Researcher: The target is Homeodomain-only protein.

Target sequence: MATEKSVIPTEEQLEILEYHFCKVNKHPDPTTLCLIAAETGLSEEQTLKWFKQRLAEWRKSEGLPSESGSVRD

Starting minibinder sequence: SLFSLKEVLMRITAKFGEKLGLEESTLRYIRSIIEEYLSKGDVDGLIEAFEKKYEEVKKINPDSAELDSGLIWLIKKFKARQ

Folding the sequences together gives this model.
Amino acid sequence: MATEKSVIPTEEQLEILEYHFCKVNKHPDPTTLCLIAAETGLSEEQTLKWFKQRLAEWRKSEGLPSESGSVRD
Amino acid sequence: SLFSLKEVLMRITAKFGEKLGLEESTLRYIRSIIEEYLSKGDVDGLIEAFEKKYEEVKKINPDSAELDSGLIWLIKKFKARQ
């Protein structure tokens, strides 16, 4: 059983996360996640979880499938 | 509150230095570069210093170069966001 804390990013953290999502890469690799995590003060796990949720939300808003080999980033 | 650029770069240096097994002398040198350029507000000079270091070490210590490239990447994104 994994115990995982769900963390709501602060307004400042969210600004940084949204910048990276919108302007840089919607699906960052592990090294990039580590750098973003260091910038925001979030853990790598929290950062990854945020990007996964945000990408799913973006795909829904664009009318795209939530997960699939045919997903456009 | 959010970390300053210096604090972020120091956190990255510590975390990646440990993960990559870099020598303490290497980490001290990296930290000294960060302090020197940011004390002057010279973000462009900081990027150039790490780009030069990257080129000097990439063939002889690829792990050190990996850290340099991560630092360069983040500094450039920080600038772009300003």

Modeller: All structures and binding effects here come from computation rather than measurement.

Researcher: What happens when the binder takes K15M and F16L together, in helix 1?

Modeller: Predicted binding is greatly improved, and this variant becomes the template. K15 lay against target C34 and formed a salt bridge with target E44. M15 keeps C34 and extends over the target's A37 and A38, small nonpolar residues that plausibly suit methionine, while binder K19 takes up the salt bridge. L16 still meets target T31 and C34 but gives up the phenylalanine's contact with L35. Binder E66 also gains a hydrogen bond to target T31. Since the changes come together, neither can take the credit alone.

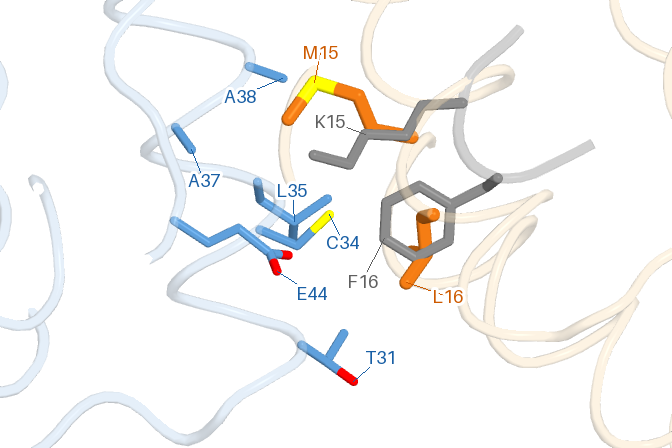
K15M and F16L beside target T31, C34, L35, A37, A38 and E44, with old side chains in gray, new ones in orange and target residues in blue. Dashes in these pictures mark polar contacts in a single prediction; a bond that most other predictions lack is treated as absent in the text.

Researcher: On that template, what about R11V with M15L?

Modeller: The pair is predicted to weaken binding severely. In the template, binder R11 hydrogen-bonds to the backbone of target A38, and M15 covers the same part of the target. The variant cannot be placed reliably, so its contacts are unknown. A valine side chain cannot make that hydrogen bond, which may matter, but the leucine could also contribute.

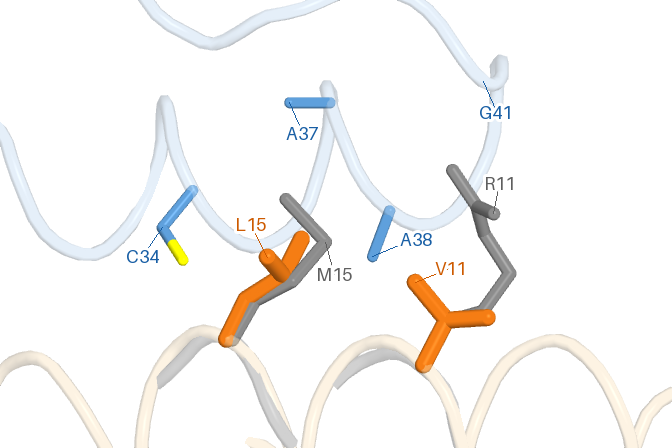
R11V and M15L, laid onto the template's pose, with target C34, A37, A38 and G41.

Researcher: And W73E, in helix 4?

Modeller: That variant is predicted to bind much worse. Binder W73 rests against target H20 and L35, whereas glutamate only grazes L35. Nearby, binder K77 loses its contacts with target Y19 and H20. The likely reason is that a short, charged side chain cannot replace the broad ring on this partly nonpolar surface.

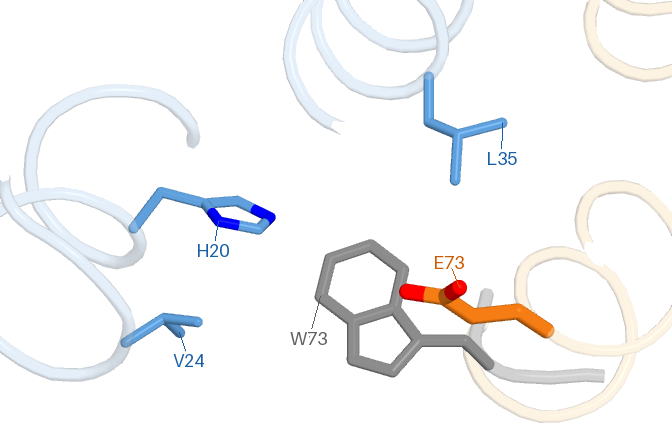
W73E with target H20, V24 and L35.

Researcher: How do E66L and R81T fare, in the same helix?

Modeller: Predicted binding is sharply reduced, and no dependable arrangement of the complex emerges. Leucine cannot supply the hydrogen bond from binder E66 to target T31, while binder R81 had only brushed target E15 and Y19. That makes position 66 a reasonable suspect, though the pair does not isolate it.

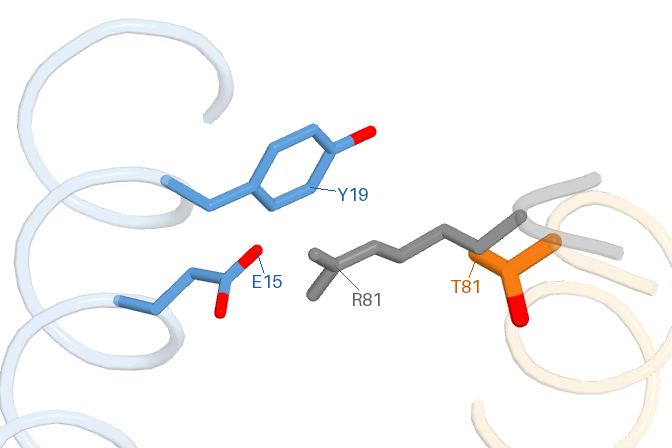
R81T with target E15 and Y19.

Researcher: What does F3H do, in the binder's N-terminal loop?

Modeller: It is predicted to be strongly deleterious. F3 lies over target E39 and G41, but histidine finds no lasting contact, and the neighbouring binder L2 comes away from target T40. Glycine leaves the backbone exposed to a flat ring, and the more hydrophobic phenylalanine probably settles there more readily.

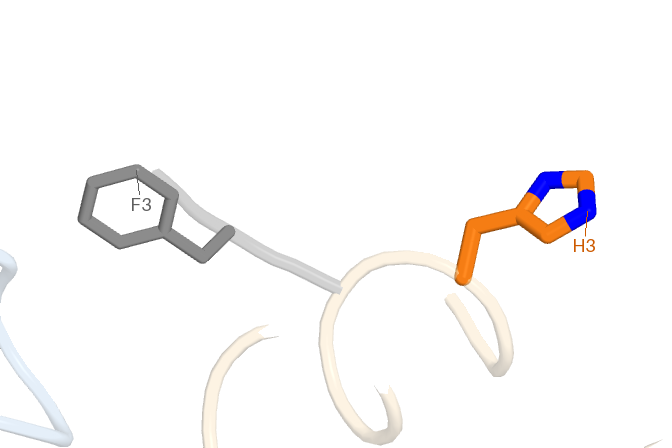
F3H, with the old binder laid onto the new pose.

Researcher: What about S1E combined with E66Y?

Modeller: Together they are predicted to impair binding heavily. Binder S1, at the tip of the loop, was only in glancing contact with target E12, and binder E66 was hydrogen-bonded to target T31. The variant has no trustworthy pose. Repulsion between the new glutamate and target E12 is conceivable, as is a poor fit for the bulky tyrosine, but the two cannot be separated.

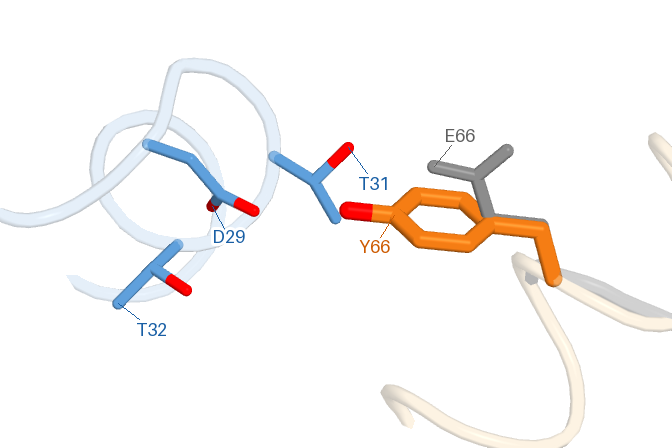
E66Y, laid onto the template's pose, with target D29, T31 and T32.

Researcher: And two glutamates, L2E and L16E?

Modeller: This variant is predicted to bind far worse. In the template, binder L2 meets target T40, and binder L16 sits against target T31 and C34. The new complex is too uncertain to read contacts from. Burying a charge without a partner is costly, which could apply at either position.

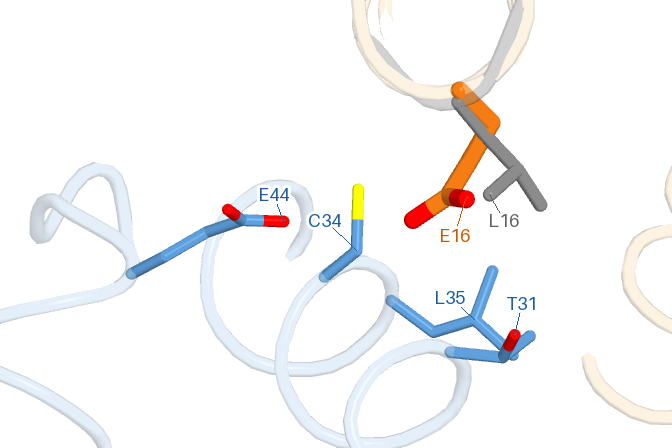
L16E, laid onto the template's pose, with target T31, C34, L35 and E44.

Researcher: What does L16Y do by itself?

Modeller: It is predicted to weaken binding greatly. Leucine fits against target T31 and C34, but with tyrosine the binder has no well-defined position. The starting design accommodated phenylalanine here, so a ring alone seems an incomplete explanation. The added hydroxyl may lack room or a hydrogen-bonding partner.

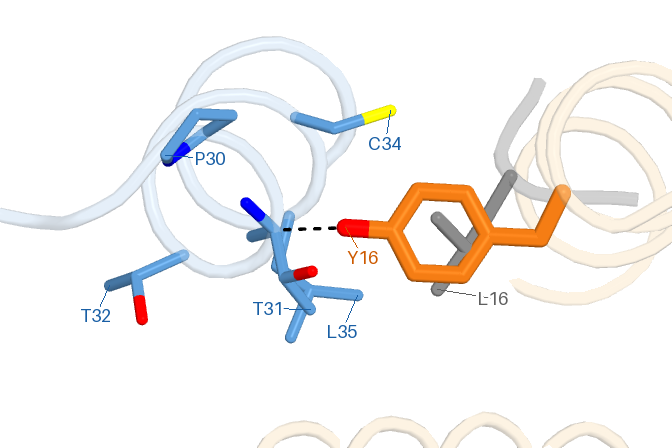
L16Y with target P30, T31, T32, C34 and L35.

Researcher: How about V8H, earlier in helix 1?

Modeller: Predicted binding is much reduced. Binder V8 sits against target E39, and the histidine variant gives no reliable complex to compare. Glutamate has a nonpolar stem beneath its charge, and a compact valine may fit beside it better than a larger, polar ring.

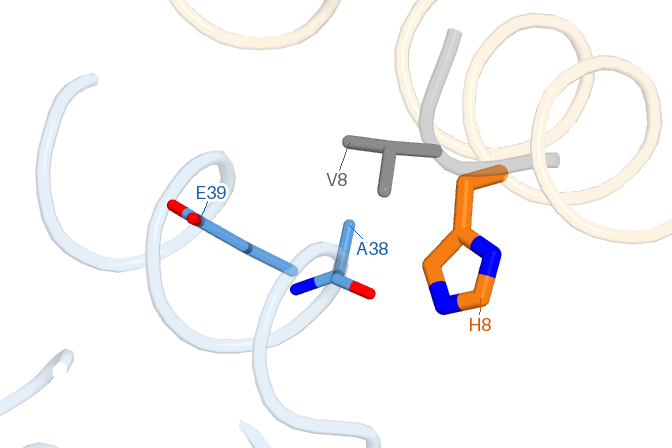
V8H with target A38 and E39.

Researcher: What happens with R81L, near the end of helix 4?

Modeller: It is predicted to strengthen binding, and it joins the template. Where arginine only skimmed target E15 and Y19, leucine settles against Y19, probably because an aromatic ring is a good partner for a nonpolar side chain. The gain comes even though binder W73 loses contact with target L35, and binder K77 with target H20.

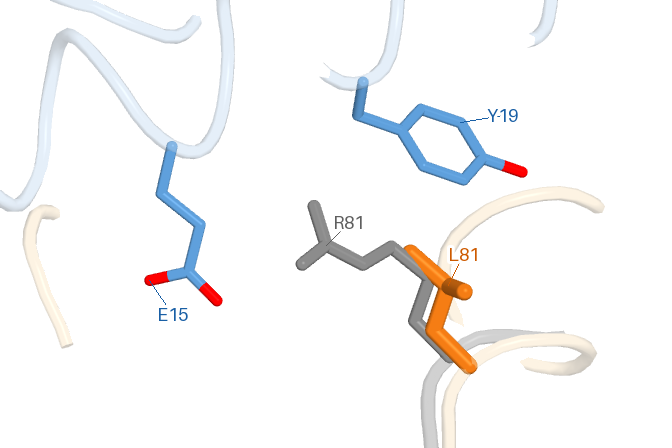
R81L with target E15 and Y19.

Researcher: And L74F, two turns back along that helix?

Modeller: Predicted binding is improved, so this change is carried forward too. Leucine hardly reached target E39, whereas phenylalanine lies against it. Binder W73 regains target L35 and binder K77 regains target H20, although binder E66 sits less closely against target T31. The larger side chain appears to fill space that leucine left open.

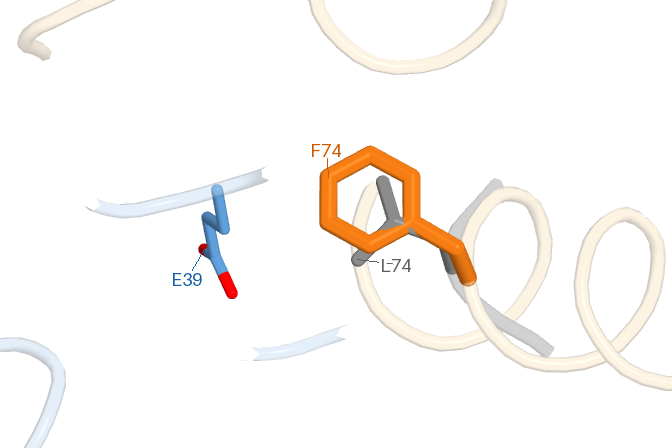
L74F with target E39.

Researcher: With F74 and L81 in place, what does K19Q do in helix 1?

Modeller: The change is predicted to be highly deleterious. Binder K19 runs along target P30 and C34 and forms a salt bridge with target E44. Glutamine makes only faint contact with those residues and T31. It is shorter and uncharged, so lysine's reach and positive charge probably both count.

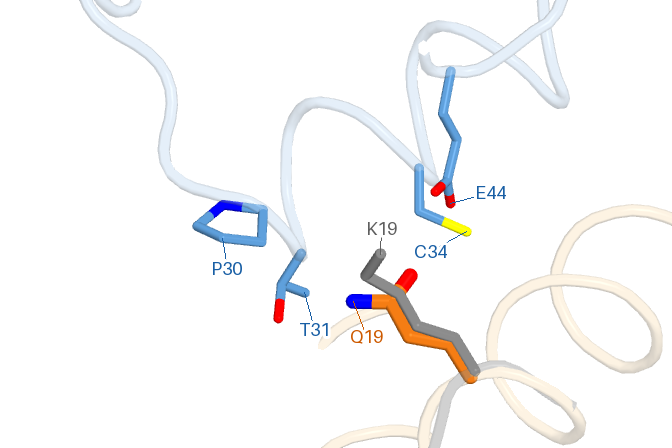
K19Q with target P30, T31, C34 and E44.

Researcher: What about Y54L, in helix 3, together with F74L?

Modeller: The variant is predicted to bind much worse. Back as leucine, binder position 74 scarcely meets target E39, and binder F3 loses its contact with E39 as well. That agrees with the earlier preference for phenylalanine. Binder position 54 has no persistent target contact with either side chain, so the contacts do not explain any part it plays.

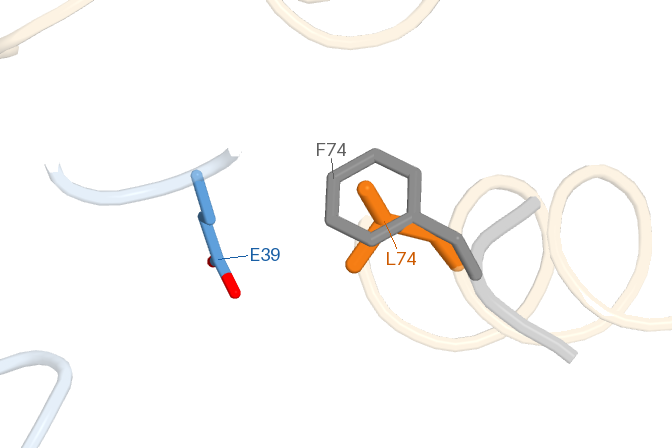
F74L with target E39.

Researcher: How does M15Y fare alongside G70A, in helix 4?

Modeller: The combination is predicted to impair binding greatly. Binder M15 covers target A37 and A38 in the template, while tyrosine keeps only A38. Binder A70 meets target L35 more fully than glycine did, but binder L2, F3 and K19 lose target Q13, G41 and P30, respectively. Extra bulk at either changed site may nudge the binder out of register.

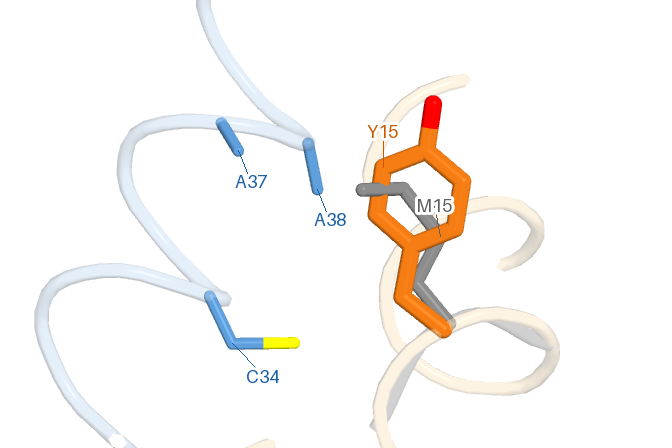
M15Y with target C34, A37 and A38.

Researcher: And V8K?

Modeller: Predicted binding is sharply reduced. Valine's close contact with target E39 gives way to marginal contacts with target E12 and E39, and binder L2 lifts off target E12, Q13 and I16. Lysine forms no salt bridge despite the nearby glutamates. Taken with V8H, this suggests the site suits a small nonpolar residue.

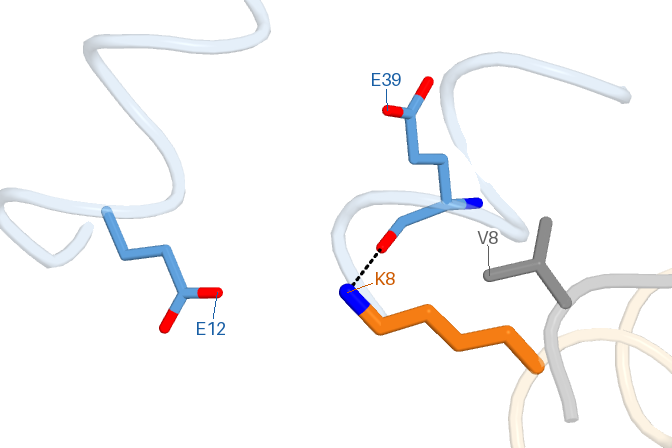
V8K with target E12 and E39.

Researcher: What does L16I do?

Modeller: It is predicted to weaken binding. Isoleucine keeps target C34 but trades target T31 for L35. The two side chains are equal in size and similarly hydrophobic, so shape is the likely cause: isoleucine branches closer to the backbone.

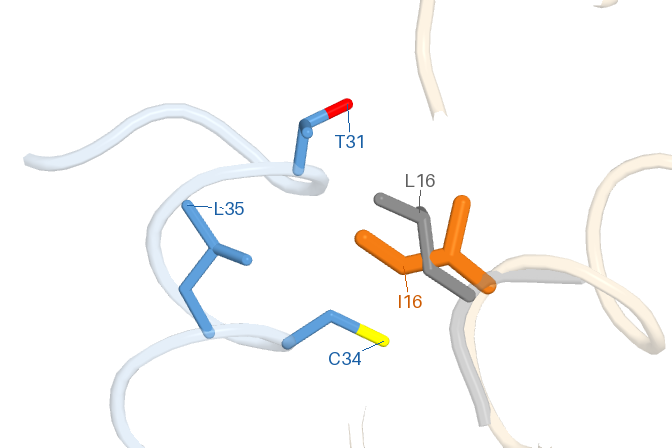
L16I with target T31, C34 and L35.

Researcher: And M15G?

Modeller: That variant is predicted to bind worse. Glycine gives up methionine's contacts with target A37 and A38 and only brushes target C34. Binder L2 also loses target I16, and binder K19 loses C34. The missing nonpolar surface is a plausible cause, and glycine may loosen helix 1 as well.

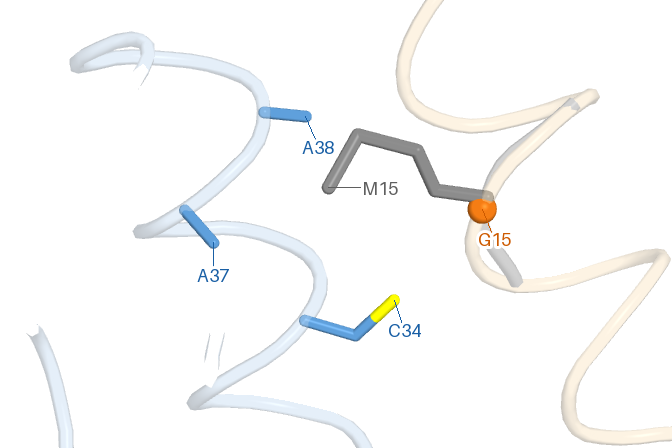
M15G with target C34, A37 and A38.

Researcher: Which design comes out best overall?

Modeller: The template carrying K15M, F16L, L74F and R81L, which is predicted to bind far better than the starting design and has a confidently modelled interface.

Final sequence: SLFSLKEVLMRITAMLGEKLGLEESTLRYIRSIIEEYLSKGDVDGLIEAFEKKYEEVKKINPDSAELDSGLIWFIKKFKALQ

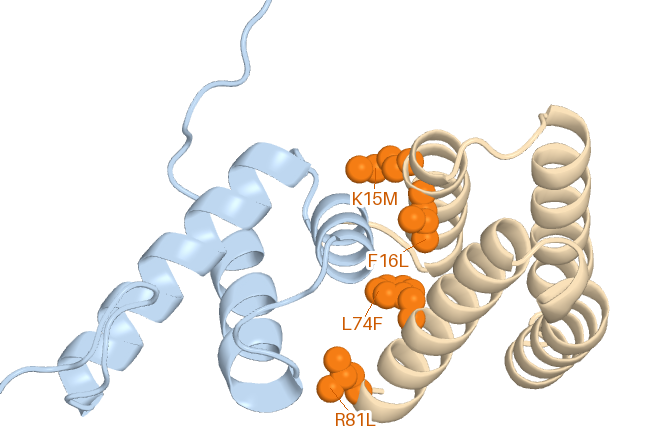
The whole final complex, with the target in pale blue, the binder in pale orange and the side chains that differ from the start as orange spheres.

Researcher: So what does this target want from a binder?

Modeller: The predictions favor closely fitted nonpolar side chains along the target helix that includes T31 through E39. On binder helix 1, that means a compact valine at 8 against target E39, leucine at 16 against target T31 and C34, and a flexible methionine at 15 over target A37 and A38. Binder I12 meets target L35 and A38, though no variant tests it.

Large rings are favored at three binder positions: F3 over target E39 and G41, F74 against target E39, and W73 against target H20 and L35. Toward the binder's ends, L81 rests on target Y19 and L2 on target E12, Q13, I16 and T40.

Among the polar contacts, the clearest preference is for a long, positive side chain at binder position 19, paired with target E44. The final model also has a salt bridge from binder K77 to target E39, and hydrogen bonds from binder R11 to the target A38 backbone and from binder E66 to target T31. These look worth keeping, although no variant isolates them.

The predictions disfavor polar or charged replacements at binder positions 3, 8 and 73, tyrosine or isoleucine at 16, removal of the side chain at 15, and loss of the charge at 19. Even beside the target's glutamates, they can favor a nonpolar residue that fits over one with the opposite charge.